Designing a minibinder against FAD synthase

The target is FAD synthase from Rhodobacterales.

Target sequence: MFDLIPTTRCHAAMPCLGASVVTIGAFDGVHAGHQQLITGNVRRAQELGVSSVVCTFDPPPKVFFGRAAQLCPLDEKLARLTALGPDHLVVLPFDEALRELSPAAFMDRLALLRPLEIRVGGDFRFGCKQAGDVTLLAQRFDVDLQTPVRCAAGEVVSSTRIRGLRAAGDLAAAETLLRPMSAPREVRV

Starting binder sequence: MKKKAKRALKKALNALQAIIEFLEIYEKYGSLSESDKEFVKIVFEYFIYYFEKYIKLKKEEEKQ

Folding the sequences together gives this model.
């Protein structure tokens, strides 16, 4: 009856697409800043009539290197990402094979998505020894950098801040930053 | 016209997929975090909104 698939999930491989708007990130916790980036990506893809793609990593790179505790399990992260409505959700294993790619090889994989725009945080790094950065990415793709998202108190929302709140025992504050940004009635017209 | 109804249906089905995934998380872990419970509530409201939108658009197509 219905032949539509709401969010296509891809593991390890990039789908070959005709055109897309792409966002890339660890998205650990899918906090308010992540949600704004991803919903903007979905809306932009709809405006252009192309696919929206969210690329993420498992485990998050900081967790792989032992520099941070993971904010939520992978299945919870993916459920939150699915709720935000991208057409494609690509999960890249963050392992030695991915780390050994040259920046050029990683960008060749991204090119399979035929991105019209790529949206990332300014601190995004990729490729072996983290030699790839947003400047290099911008040489090959149209890159749009995320504007920082602030909570009601005016502070930047980040995974590092949420981890700090948890470590200090302020679990309610951490949960507040992990809640969805908008109420359902704000999308009603 | 068909494209608008198809997009509304896709969004409703995407919301339903997310609800199912949160139920599977609850079954696996025995609980949902407070923030996940809020996600479920919002996704359920999106499902209702886009389902109703789809129905309206289909009725408009039938009048054409």

All structures and binding effects described here are computed predictions, not experimental measurements.

1. Q: Is binding gained or reduced with K10N/K28M? A: Sharply reduced, the prediction says. In the starting binder, Lys10 and Lys28 on helix 1 form salt bridges with target Asp87 and Asp75, respectively. Both swaps remove a positive charge, and the variant finds no reliable binding position. Lost charge pairing is a plausible cause, though this step cannot separate the two sites. The starting design remains the parent sequence.

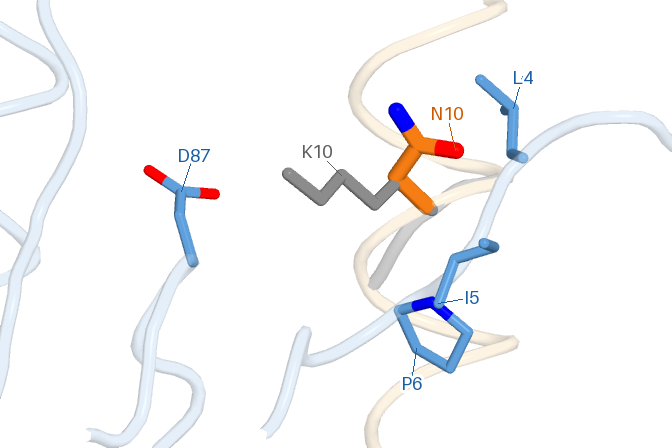
K10N overlaid on the earlier pose, with the old side chain in gray, the new one in orange and target Leu4, Ile5, Pro6 and Asp87 in blue. The close-ups each come from a single predicted structure, whose polar contacts are dashed; a bond that most other predictions lack is treated as absent in the text.

2. Q: Does K6E/Y46H leave the target bound more firmly than the parent sequence does? A: No, about as firmly in the model. Binder position 6, on helix 1, only grazes target Leu4 with either charge. On helix 2, Tyr46 rests against target Pro184 and Val187, while His46 meets Ala183 and Pro184, apparently an even trade. Neither swap is kept.

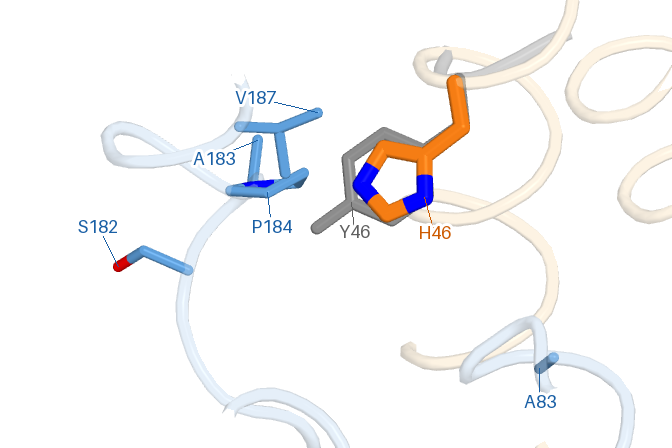
Y46H beside target Ala183, Pro184 and Val187.

3. Q: What verdict would you give K11F for binding the target? A: Favourable; predicted binding goes up. Lys11 on binder helix 1 hardly reaches target Gln46, whereas Phe11 settles against Val42, Gln46 and Val189. The ring probably helps by covering nonpolar surface that the lysine leaves unused. K11F joins the parent sequence.

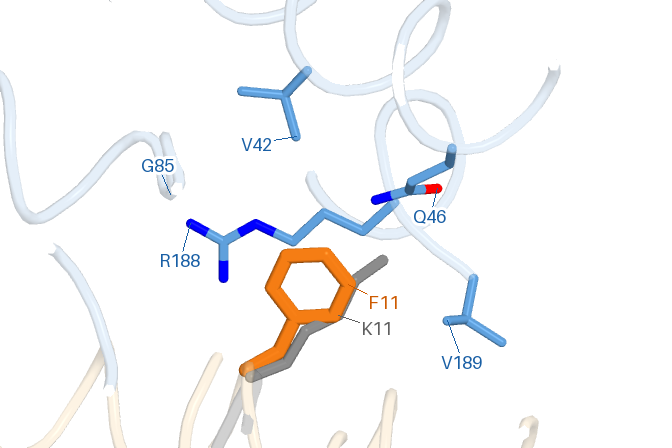
K11F with target Val42, Gln46 and Val189.

4. Q: Y29F would impair recognition of the target: true or false? A: True, and the predicted loss is large. Tyr29 on binder helix 1 lies against target Pro73 and Asp75 and hydrogen-bonds to the aspartate. Phenylalanine lacks the hydroxyl for that bond, and the binder adopts a different pose, with Phe29 against target Arg67. A polar link here seems to help position the helix. The parent sequence keeps Tyr29.

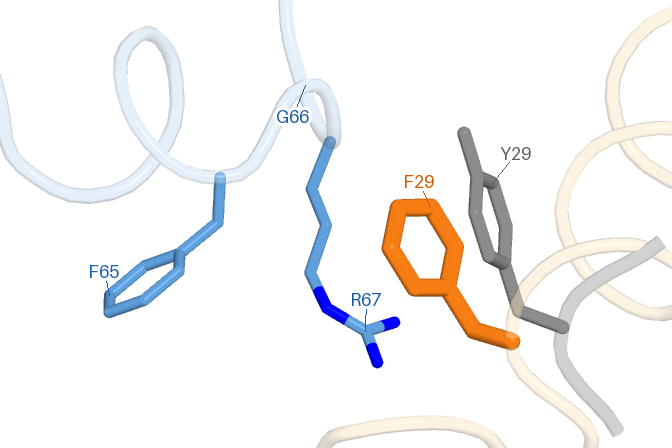
Y29F near target Phe65, Gly66 and Arg67, with the old binder overlaid on the new pose.

5. Q: Is binding gained or reduced with K10S? A: Neither; predicted binding is about the same. Binder Lys10 gives up its salt bridge to target Asp87, and the short serine finds no lasting partner. That bridge therefore looks dispensable, which shifts suspicion for step 1 toward K28M, although asparagine at position 10 could carry its own cost. The swap is not kept.

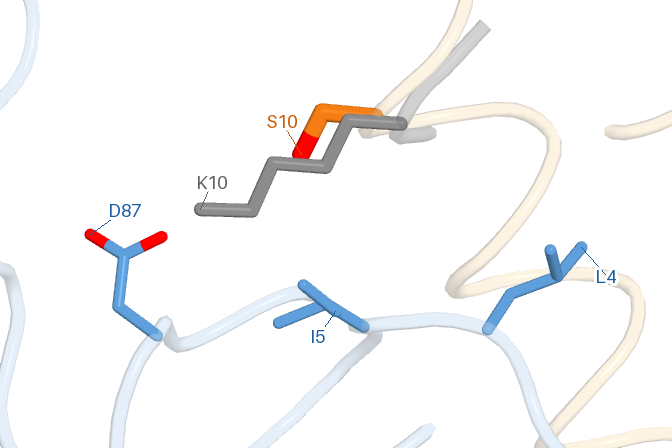
K10S beside target Leu4, Ile5 and Asp87.

6. Q: Does F22S/E38D give a firmer hold on the target than the parent sequence has? A: No, the computed hold is far weaker. Binder Phe22, on helix 1, covers target Ala79 and Arg80, while Glu38, on helix 2, leans on target Arg179 and Pro180. With both shortened, no convincing complex emerges. Lost packing is a likely reason, at either site or both. The parent sequence stands.

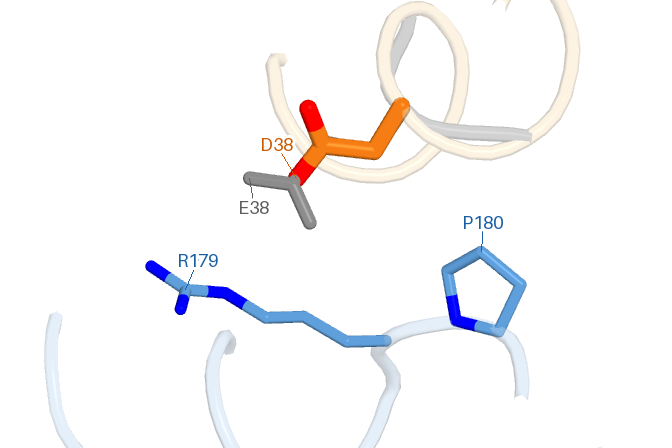
E38D overlaid on the earlier pose, beside target Arg179 and Pro180.

7. Q: What is the verdict on E38S/F39I? A: Unfavourable; predicted binding falls steeply. Next to binder Glu38 on helix 2, Phe39 sits among target Arg80, Ala83 and Pro180. Serine and the branched isoleucine may be unable to fill the same space, and the variant cannot be placed with any certainty. Neither swap can be blamed alone, and both are dropped.

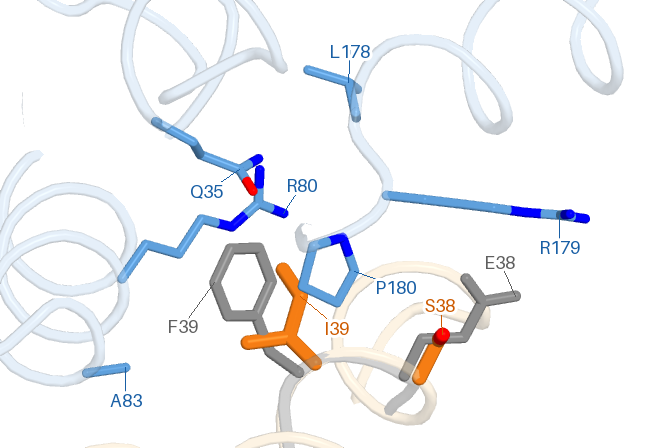
E38S/F39I overlaid on the earlier pose, with target Arg80, Ala83, Arg179 and Pro180.

8. Q: E34I/Y50I would impair recognition of the target: true or false? A: True, severely so in the model. On binder helix 2, Glu34 only brushes target Glu175, and Tyr50 hydrogen-bonds to the backbone of target Pro184. These modest contacts do not readily explain why the variant has no dependable pose. Two isoleucines, which branch close to the backbone, might suit the helix poorly. Neither is carried forward.

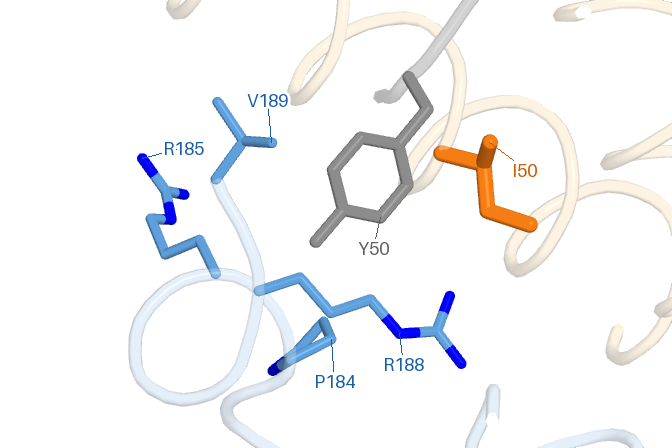
Y50I overlaid on the earlier pose, near target Pro184, Arg185, Arg188 and Val189.

9. Q: Is binding gained or reduced with D36E? A: Greatly reduced, by prediction. Asp36 on binder helix 2 forms a salt bridge with target Arg80 while lying close to the negatively charged target Glu76. Glutamate carries the same charge one carbon farther out, and no clear binding position results. The extra reach may worsen repulsion from Glu76 or fit poorly beside Arg80. Asp36 stays.

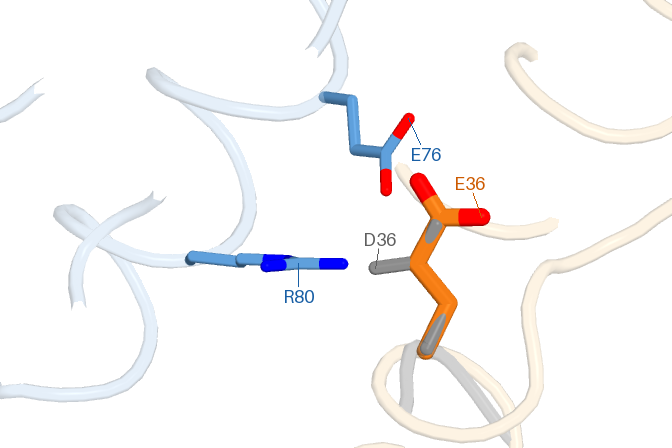
D36E overlaid on the earlier pose, with target Glu76 and Arg80.

10. Q: Does S33D leave the target bound more firmly than the parent sequence does? A: No, it is expected to bind far less firmly. Ser33, in the loop between the binder's helices, hydrogen-bonds to target Arg80. Aspartate could in principle pair with that arginine, yet the variant has no trustworthy pose. Another negative charge near target Glu76 and binder Asp36 may be too much. The swap is discarded.

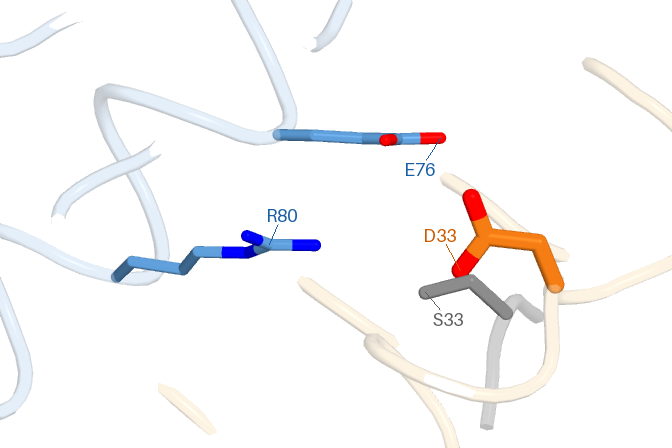
S33D with target Glu76 and Arg80.

11. Q: What verdict would you give K10R/F22Y? A: Unfavourable; modelled binding goes down. Binder Arg10 keeps the salt bridge to target Asp87 and adds a hydrogen bond to its backbone. Binder Tyr22 still meets target Ala79 but loses the packing against Arg80. The added hydroxyl may sit badly there, though the pairing leaves the cause open. The parent sequence is unchanged.

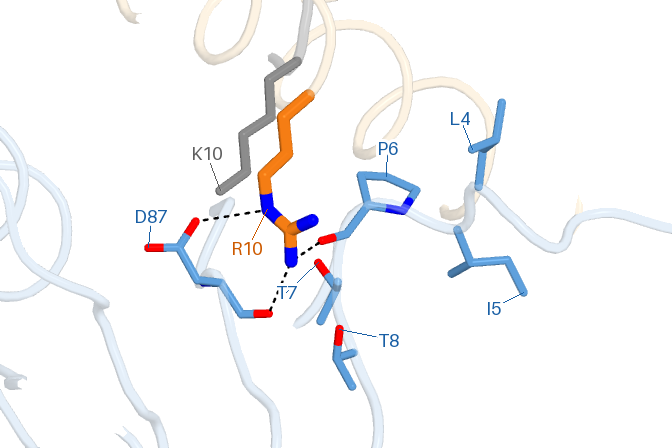
K10R near target Pro6, Thr7 and Asp87.

12. Q: I42F/Y46R would impair recognition of the target: true or false? A: False; recognition is predicted to improve greatly. On binder helix 2, Ile42 touches target Pro180, while the larger Phe42 extends to Ala183 and Pro184 as well. Binder Arg46 trades the tyrosine's packing against Pro184 for glancing contacts, and binder Arg7 gains a salt bridge to target Asp87. Broader nonpolar coverage by Phe42 is one possible explanation, but neither swap is tested alone. Both enter the parent sequence.

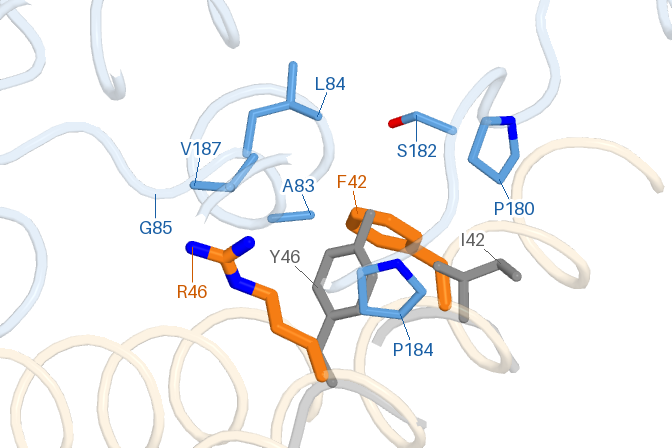
I42F/Y46R among target Ala83, Leu84, Pro180 and Pro184.

13. Q: Is binding gained or reduced with E34S? A: Neither; computed binding holds roughly level. Binder Ser34 makes fuller contact with target Glu175 than the glutamate does, while binder Arg7 loses its bridge to target Asp87. The charge at position 34 appears unnecessary, but removing it brings no clear benefit. The parent sequence retains Glu34.

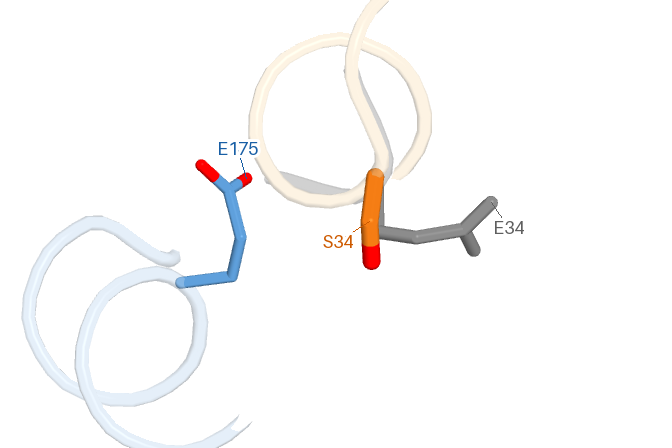
E34S beside target Glu175.

14. Q: Does Y50F give a firmer hold on the target than the parent sequence has? A: No, the predicted hold is much the same. Binder Tyr50 now only skims the target's tail at Val187, Arg188 and Val189, and Phe50 is similarly loose against Arg185. The hydroxyl seems to matter little here, unlike the one removed in step 4. Tyr50 stays.

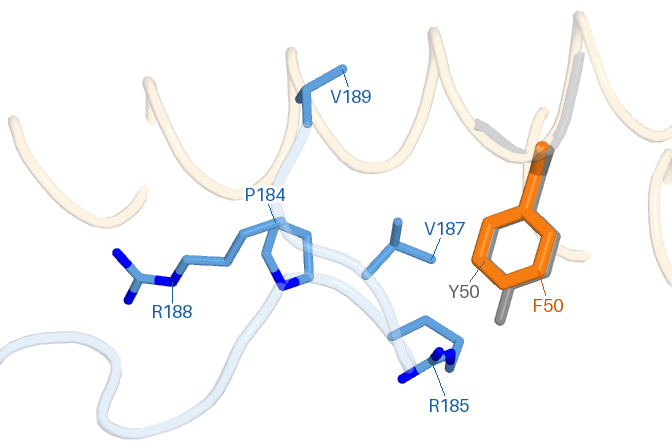
Y50F near target Arg185, Val187, Arg188 and Val189.

15. Q: What is the verdict on D36I/R46Q? A: Neutral; modelled binding is flat. Binder Ile36 nestles against target Glu76 and Arg80, giving up both the salt bridge and the like-charge pairing, which may offset each other. Binder Gln46, like the arginine, makes only light contact. Read with step 9, this suggests that position 36 tolerates losing its charge better than moving it, though the second swap clouds the comparison. Neither is kept.

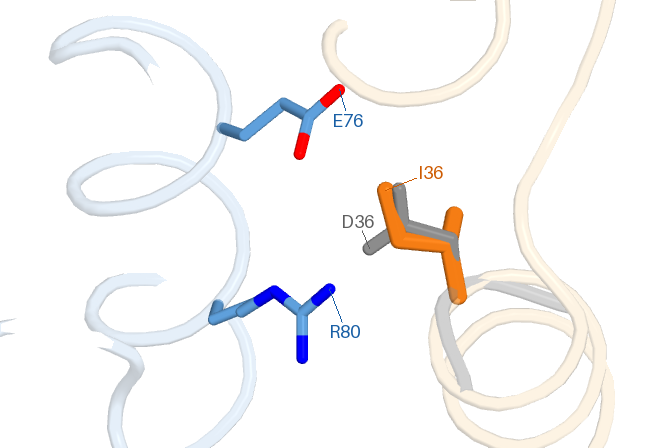
D36I with target Glu76 and Arg80.

16. Q: E21M/F39W would impair recognition of the target: true or false? A: False; predicted recognition improves. On binder helix 1, Met21 gives up the glutamate's salt bridge to target Arg9 and hydrogen bond to Thr82, and lies along Leu78, Ala79 and Thr82. Binder Trp39 keeps the phenylalanine's contacts, reaches target Val30, Gln35 and Leu84, and hydrogen-bonds to the backbone of Leu178. Its larger ring system probably fills the pocket better, and methionine suits a largely nonpolar patch, so either could contribute. Both join the parent sequence.

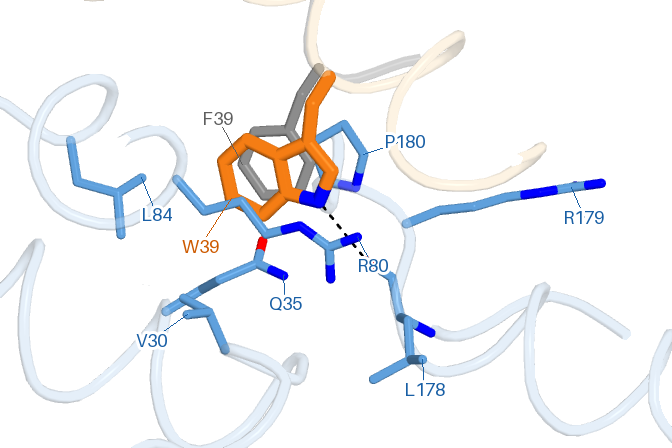
F39W among target Val30, Gln35, Arg80, Leu84 and Leu178.

17. Q: Is binding gained or reduced with R7Q/N14Y? A: Heavily reduced, in the model. On binder helix 1, Asn14 hydrogen-bonds with target Thr7, Thr8 and the backbone of Thr82. Tyr14 instead lies against target Leu4, and the pose shifts. Binder Gln7 also loses the arginine's contact with target Gln46. A bulky ring may disrupt the compact polar network, although the swaps are not tested separately. Both are rejected.

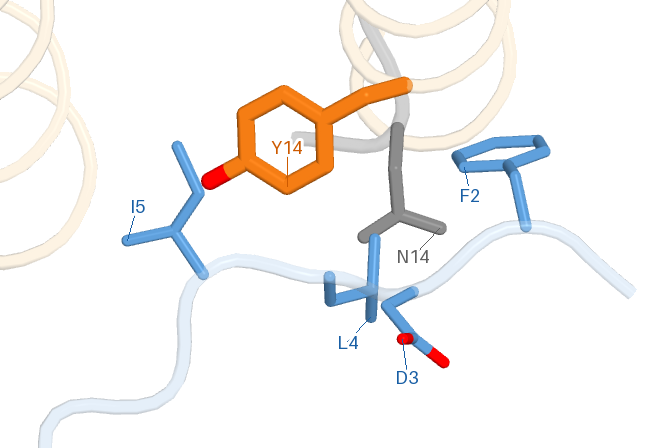
N14Y near target Phe2, Asp3, Leu4 and Ile5, with the old binder overlaid on the new pose.

18. Q: Does K6R/Y29R leave the target bound more firmly than the parent sequence does? A: No, about as firmly, by prediction. Binder Lys6 has no lasting partner, whereas Arg6 pairs with target Asp3 and touches Leu4. Binder Arg29 replaces the tyrosine's hydrogen bond to target Asp75 with salt bridges to Asp75 and Glu76. It may preserve the polar anchor that phenylalanine cannot supply, but the added bridges yield no net gain. The parent sequence stands.

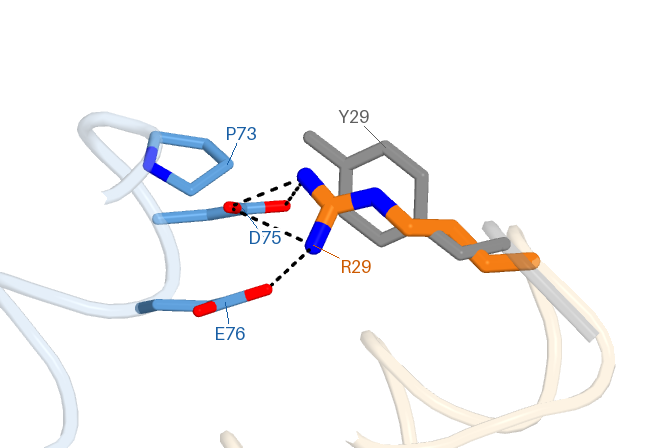
Y29R with target Pro73, Asp75 and Glu76.

The best design overall comes from step 16. It carries K11F/E21M/F39W/I42F/Y46R and is predicted to bind far better than the starting binder.

Final binder sequence: MKKKAKRALKFALNALQAIIMFLEIYEKYGSLSESDKEWVKFVFERFIYYFEKYIKLKKEEEKQ

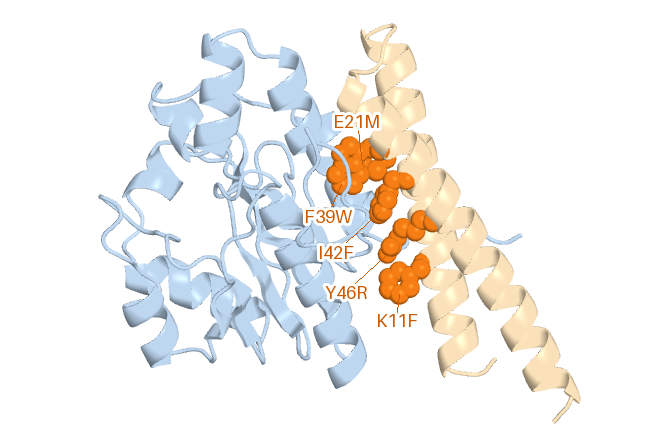
The final complex, with the target in pale blue, the binder in pale orange and the side chains that differ from the start as orange spheres.

What does this target want from a binder? The predictions favor large nonpolar side chains around the target helix spanning Leu78 to Leu84 and the nearby Pro180. Binder Met21, Phe22, Trp39 and Phe42 fill that role, although each position is tested only alongside another swap. The one gain traced to a single swap is binder Phe11, against target Val42 and Gln46.

Around that core, they favor well-placed polar groups: binder Asn14 beside target Thr7, Thr8 and Thr82, binder Ser33 near target Arg80, and a hydrogen-bond donor at binder position 29 facing target Asp75, probably supported by binder Lys28. Binder positions 6, 10, 34, 46 and 50 each accept at least one alternative with little predicted effect.

The clearest things to avoid in the binder are phenylalanine at 29, aspartate at 33 and glutamate at 36. Paired swaps also caution against shrinking positions 22, 38 and 39, putting a bulky ring at 14, or placing isoleucines at both 34 and 50. Across these predictions, the gains come with fuller packing, while extra salt bridges do not reliably help.